# Changing a nanobody against an IclR family regulator

The starting design was a 118-residue nanobody modelled against a bacterial DNA-binding transcriptional regulator of the IclR family. Every structure and binding outcome described here was computed, not measured.

Target sequence: MASAERASGLRDTVPVGAILPMTAGSAAQVLLAWEPPEAVMPLLPRCKFTGKTLAEVRRRGWAQSVAERELGVASVSAPIRDRTGRVIASISVSGPIERLGKRPGDRHAMAVVRAGQRLSGL

Starting design: EVQLVESGGGLVQPGGSLTLSCAASGSISILLIMAWYRQAPGKKRELVAGIIVLTRKTYADSVKGRFTISRDNAKNSVYLQMNSLRAEDTAVYYCAVSETLKPSDLHWGQGTLVTVSS

Residues are numbered sequentially along each chain, not by an antibody scheme, and belong to the binder unless identified as the target's.

All three binding loops reached the target. In CDR1, I30 lay against target M22, T23 and L43. In CDR2, L54 sat in a largely nonpolar patch around target V40 and L43, while T55 and R56 met charged side chains. In CDR3, L101 touched target E5 and L31. Each trial made two changes to the parent sequence, the best design up to that point.

## Trial 1: K102L and S104P

For binding, K102L with S104P was predicted to be detrimental. In CDR3, K102 had only grazed target V14, and S104 had no lasting contact. The variant could not be placed reliably on the target. The contacts did not explain this, though proline may have restricted the loop's shape.

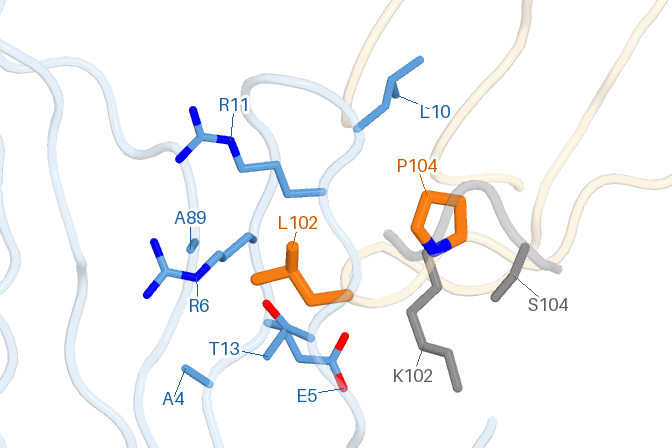
K102L and S104P overlaid on the parent pose near target E5, L10 and R11, with old side chains gray, new ones orange and target residues blue. In every panel, a dashed line is a polar contact in that particular model; only those that persist from model to model count as bonds in the text.

## Trial 2: I30K and L54K

The I30K and L54K variant was predicted to bind much less tightly than the parent sequence, with no dependable pose. Both original side chains had rested on largely nonpolar surface, sharing target L43. Burying lysine there would probably strip water from its charge with little compensation.

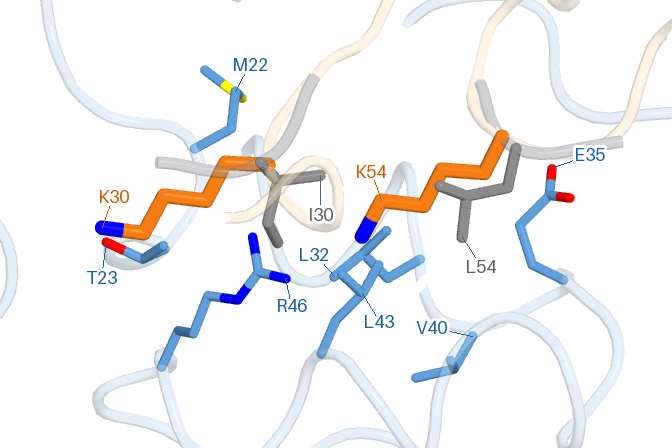
I30K and L54K overlaid on the parent pose near target M22, V40 and L43.

## Trial 3: I30F and I52F

I30F with I52F weakened predicted binding and left the pose uncertain. I30 had fitted against target M22, T23 and L43, and I52 in CDR2 against target L10. Both positions stayed hydrophobic, so the size or shape of a ring was the likelier difficulty.

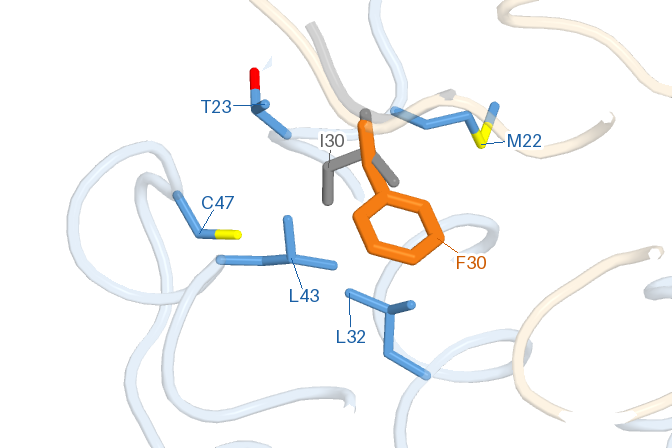
I30F overlaid on the parent pose near target M22, T23 and L43.

## Trial 4: I52Y and L54G

The I52Y and L54G variant engaged the target far less strongly in the model, without a convincing pose. Glycine removed the side chain that had touched target L32, E35, A39, V40 and L43. That was a plausible cost, although tyrosine could also have disturbed the contact with target L10.

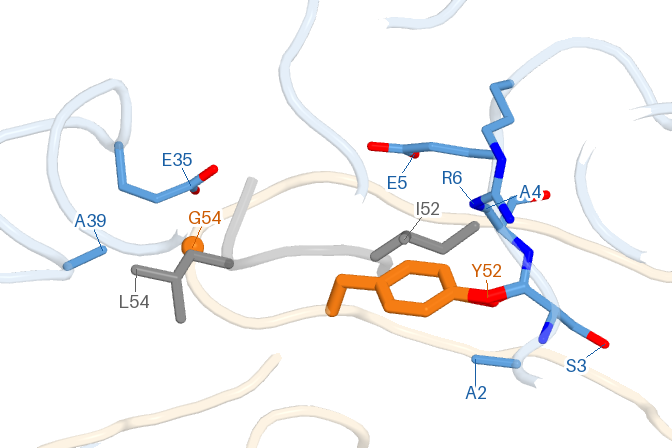
I52Y and L54G with target E5, R6, E35 and A39.

## Trial 5: S29T and L101Y

With S29T and L101Y, modelled binding dropped. S29 in CDR1 had touched target P21, and L101 had lain against target E5 and L31. The new contacts could not be established, but either larger side chain might have crowded its site.

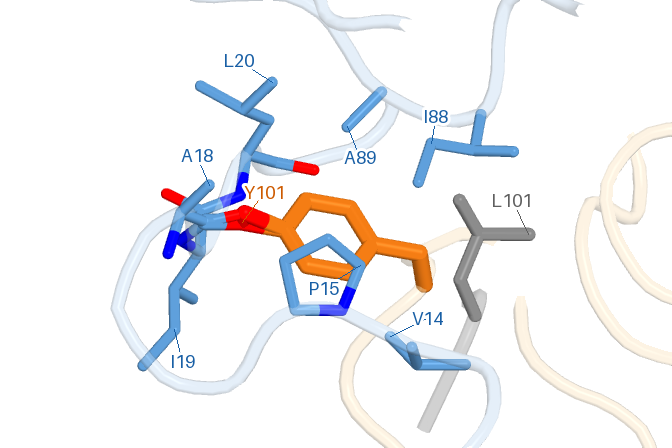
L101Y with target V14, I19, L20 and I88.

## Trial 6: L54H and K102Y

L54H with K102Y amounted to a loss for predicted binding, and no clear pose emerged. K102 had made little contact, so the likelier cause was the polar histidine ring replacing leucine beside target V40 and L43. The pairing left that unproven.

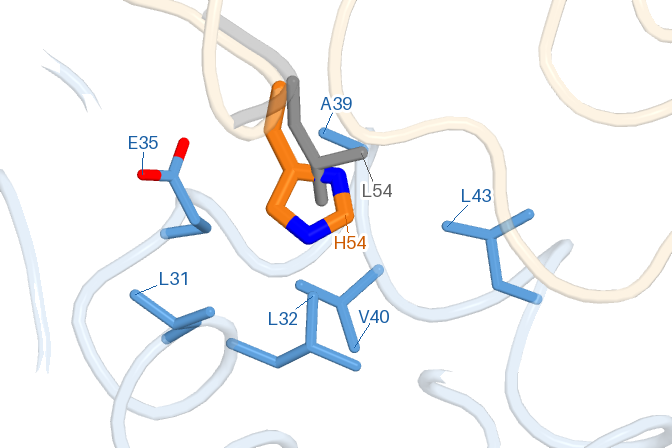
L54H overlaid on the parent pose near target E35, V40 and L43.

## Trial 7: I30R and K102S

I30R with K102S was predicted to be strongly detrimental, and the variant's placement was unresolved. Serine replaced a lysine at the edge of the interface, while arginine brought charge to the site by target M22 and L43. As with lysine in trial 2, that charge probably suited the surface poorly.

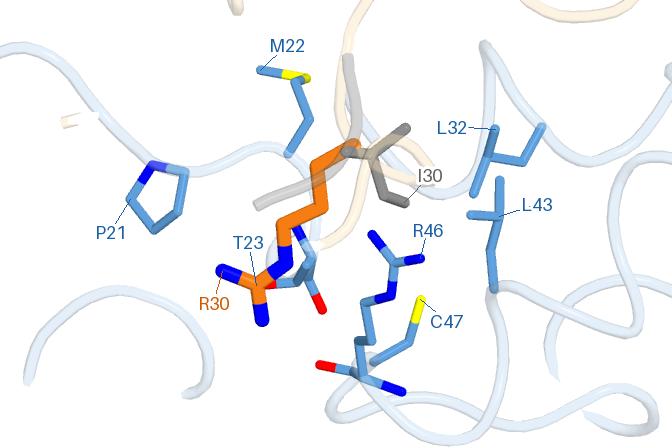
I30R overlaid on the parent pose near target M22, L43 and R46.

## Trial 8: I30M and T100Y

The I30M and T100Y variant was expected to bind far less tightly and had no reliable pose. Methionine kept position 30 nonpolar but lacked isoleucine's compact, branched shape. T100 in CDR3 had merely brushed target I19, where tyrosine would need more room. Either change could have been responsible.

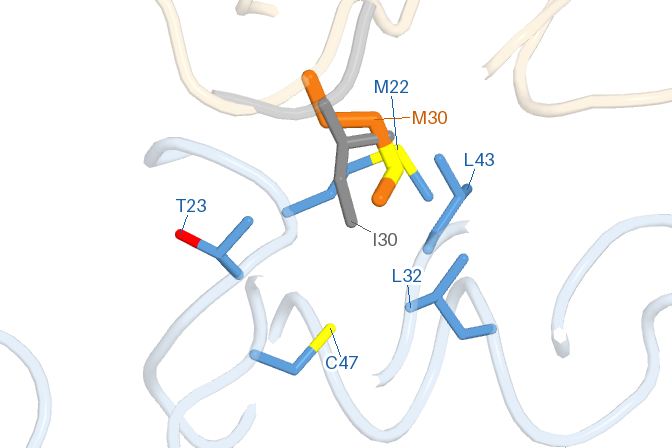
I30M with target M22, T23 and L43.

## Trial 9: I52L and L101I

I52L with L101I greatly weakened predicted binding. I52 had touched target L10, and L101 target E5 and L31; their replacements could not be located confidently. Leucine and isoleucine differ only in where they branch, which suggested that shape or backbone preference mattered in at least one position.

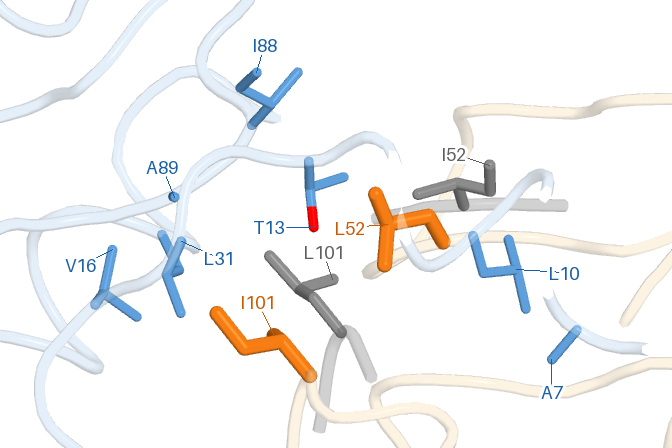
I52L and L101I with target L10, L31 and I88.

## Trial 10: I33L and K102T

The I33L and K102T variant was predicted to engage the target about as strongly as the parent sequence. The pose shifted, and neither new residue held a lasting contact, whereas I33 in CDR1 had touched target L10 and K102 had grazed target V14. I30 also lost target M22. These contacts seemed dispensable in the shifted pose, but the changes were not kept.

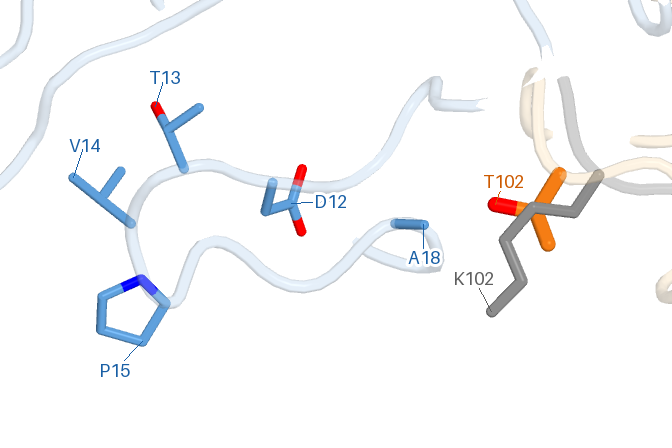
K102T with target T13, V14 and P15.

## Trial 11: V53R and R56Y

With V53R and R56Y, computed binding fell sharply and the pose became uncertain. V53 in CDR2 had lain against target L31 and E35, while R56 had formed a salt bridge with target D82 and leaned on target R86. Tyrosine could not preserve that charge pair, and arginine may have been too long for position 53.

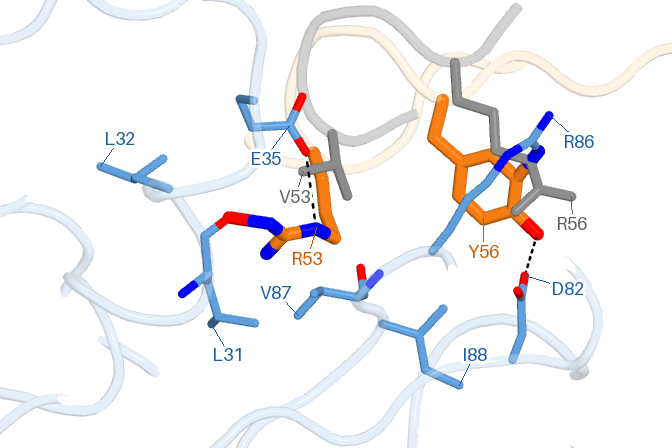
V53R and R56Y with target L31, E35, D82 and R86.

## Trial 12: I33Y and L54I

I33Y with L54I came out as a predicted loss, with no trustworthy new contacts. Tyrosine added bulk where I33 had met target L10. Isoleucine kept position 54 hydrophobic, but branching nearer the backbone may have spoiled the fit against target V40 and L43.

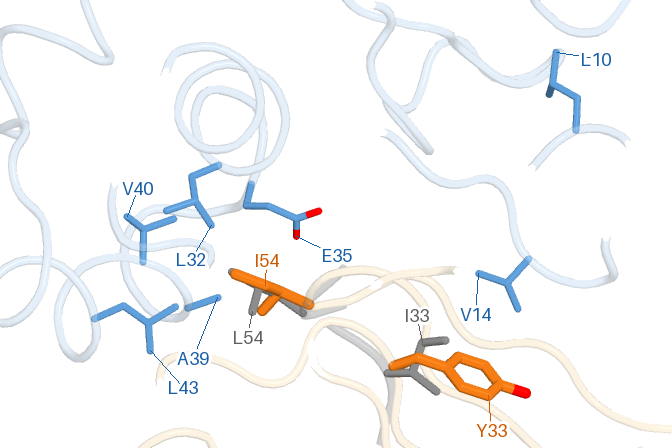
I33Y and L54I with target L10, V40 and L43.

## Trial 13: L54R and E99S

For predicted binding, L54R with E99S was highly detrimental. No dependable pose was found. E99 in CDR3 had scarcely reached target M22, whereas L54 had been well packed. Even with target E35 nearby, arginine was probably a poor match for that mostly nonpolar patch.

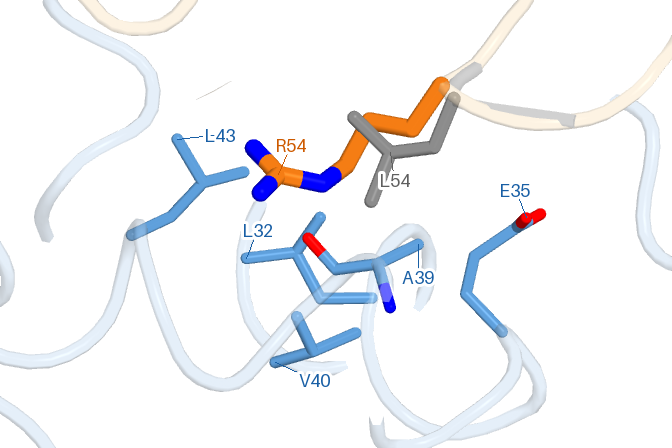
L54R overlaid on the parent pose near target E35, V40 and L43.

## Trial 14: L54W and P103A

The L54W and P103A variant bound much less tightly in the model and could not be placed with confidence. Tryptophan may have overfilled leucine's site. Alanine also removed a proline that had touched target R11 and may have stiffened CDR3.

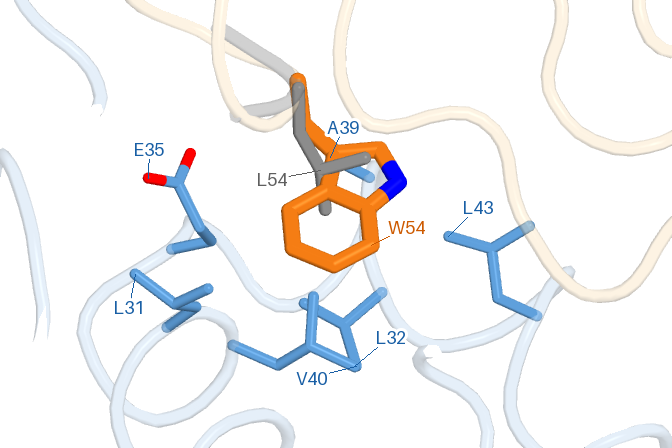
L54W overlaid on the parent pose near target L32, V40 and L43.

## Trial 15: R56Y and E99R

R56Y with E99R severely weakened predicted binding, leaving the new contacts unknown. As in trial 11, tyrosine removed the charge that had paired with target D82. The repeat suggested a role for R56, although reversing the charge at position 99, near target M22, could also have contributed.

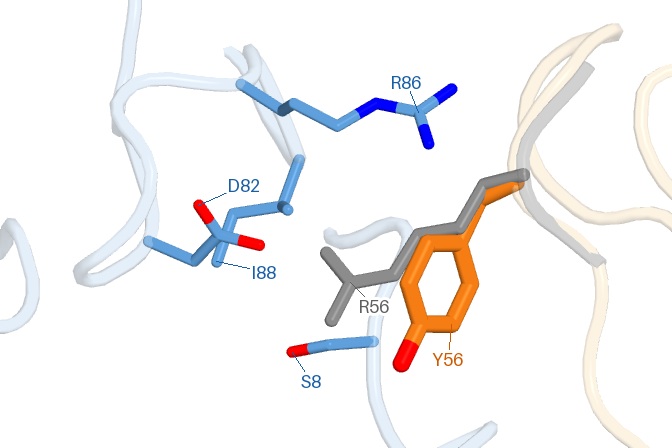
R56Y overlaid on the parent pose near target D82, R86 and I88.

## Trial 16: L32M and V53H

The L32M and V53H variant was predicted to engage the target more strongly than the parent sequence, which was still the starting design. In CDR1, M32 kept leucine's contact with target M22. H53 stayed against target E35 and replaced valine's packing against target L31 with a hydrogen bond to that residue's backbone. Elsewhere, framework N73 gained target P42, and L54 lost target L32.

Histidine's ring can both pack and donate a hydrogen bond, which offered a plausible explanation, but neither change was tested alone. Both were carried forward.

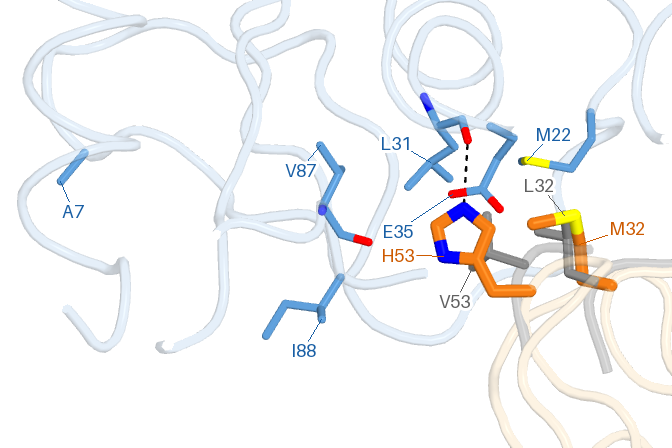
L32M and V53H with target M22, L31 and E35.

## Trial 17: T55N and R56W

With T55N and R56W, modelled binding dropped steeply, and no clear pose remained. T55 had hydrogen-bonded to target E35 and R86 and touched target P36. In the updated parent sequence, R56 had formed a salt bridge with target E35 and a hydrogen bond to the backbone of target V87, while lying against the like-charged target R86. The changes probably disrupted this polar network and were not kept.

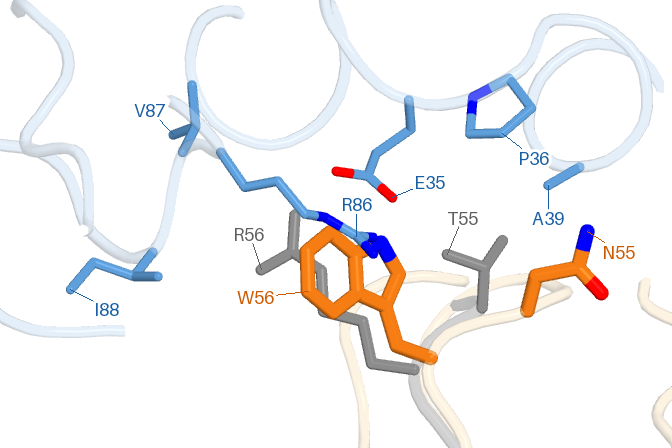
T55N and R56W overlaid on the parent pose near target E35, R86 and V87.

## Trial 18: S29I and T100D

S29I with T100D was a gain for predicted binding, and both changes were kept. I29 retained the hydrogen bond from its backbone to target R46, but lost serine's contact with target P21 and its bond to the backbone of target M22. T100 had skimmed target I19, whereas D100 made no lasting contact. T55 also lost its bond to target R86. These contacts did not explain the gain.

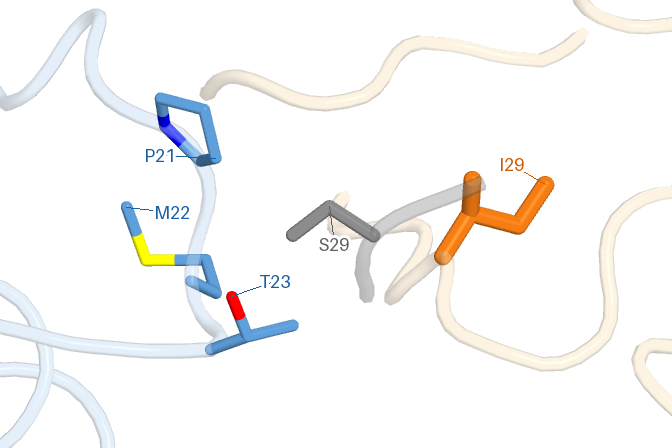
S29I with target P21, M22 and T23.

## The design with S29I, L32M, V53H and T100D

The best design combined the changes from trials 16 and 18. It was predicted to bind far better than the starting design, with moderate confidence in its interface.

Final design: EVQLVESGGGLVQPGGSLTLSCAASGSIIILMIMAWYRQAPGKKRELVAGIIHLTRKTYADSVKGRFTISRDNAKNSVYLQMNSLRAEDTAVYYCAVSEDLKPSDLHWGQGTLVTVSS

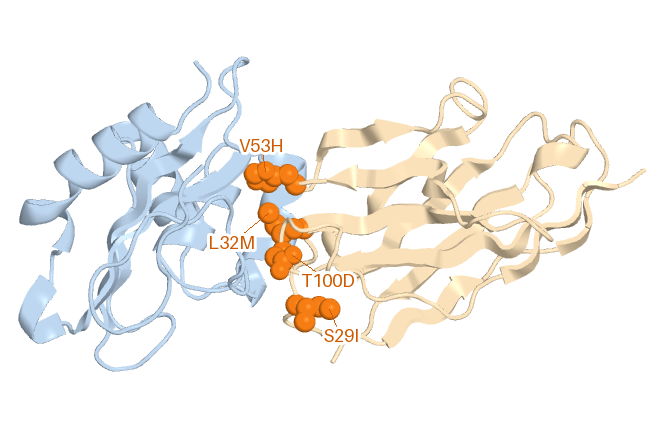
The whole final complex, with the target pale blue, the binder pale orange and side chains that differ from the start as orange spheres.

## What this target wants from a binder

The predictions favored an interface carried by CDR1 and CDR2. Its nonpolar part used I30 against target M22, T23 and L43, M32 against target M22, and L54 against target E35 and L43.

Its polar part centred on target E35, which met a ring at H53, a small hydrogen-bonding side chain at T55 and a positive charge at R56. H53 also bonded to the target backbone at L31 and V87. Target R46 formed hydrogen bonds with framework N76 and with the backbones of I29, N73 and A74.

The predictions argued against positive charge, aromatic rings or altered branching at positions 30 and 54, glycine at 54, and aromatic replacements for R56. They also favored keeping I52 and L101, although neither was among the final contacts. Because every change came paired with another, these preferences remain inferences, best supported at positions 30, 54 and 56, where different pairings repeatedly pointed the same way.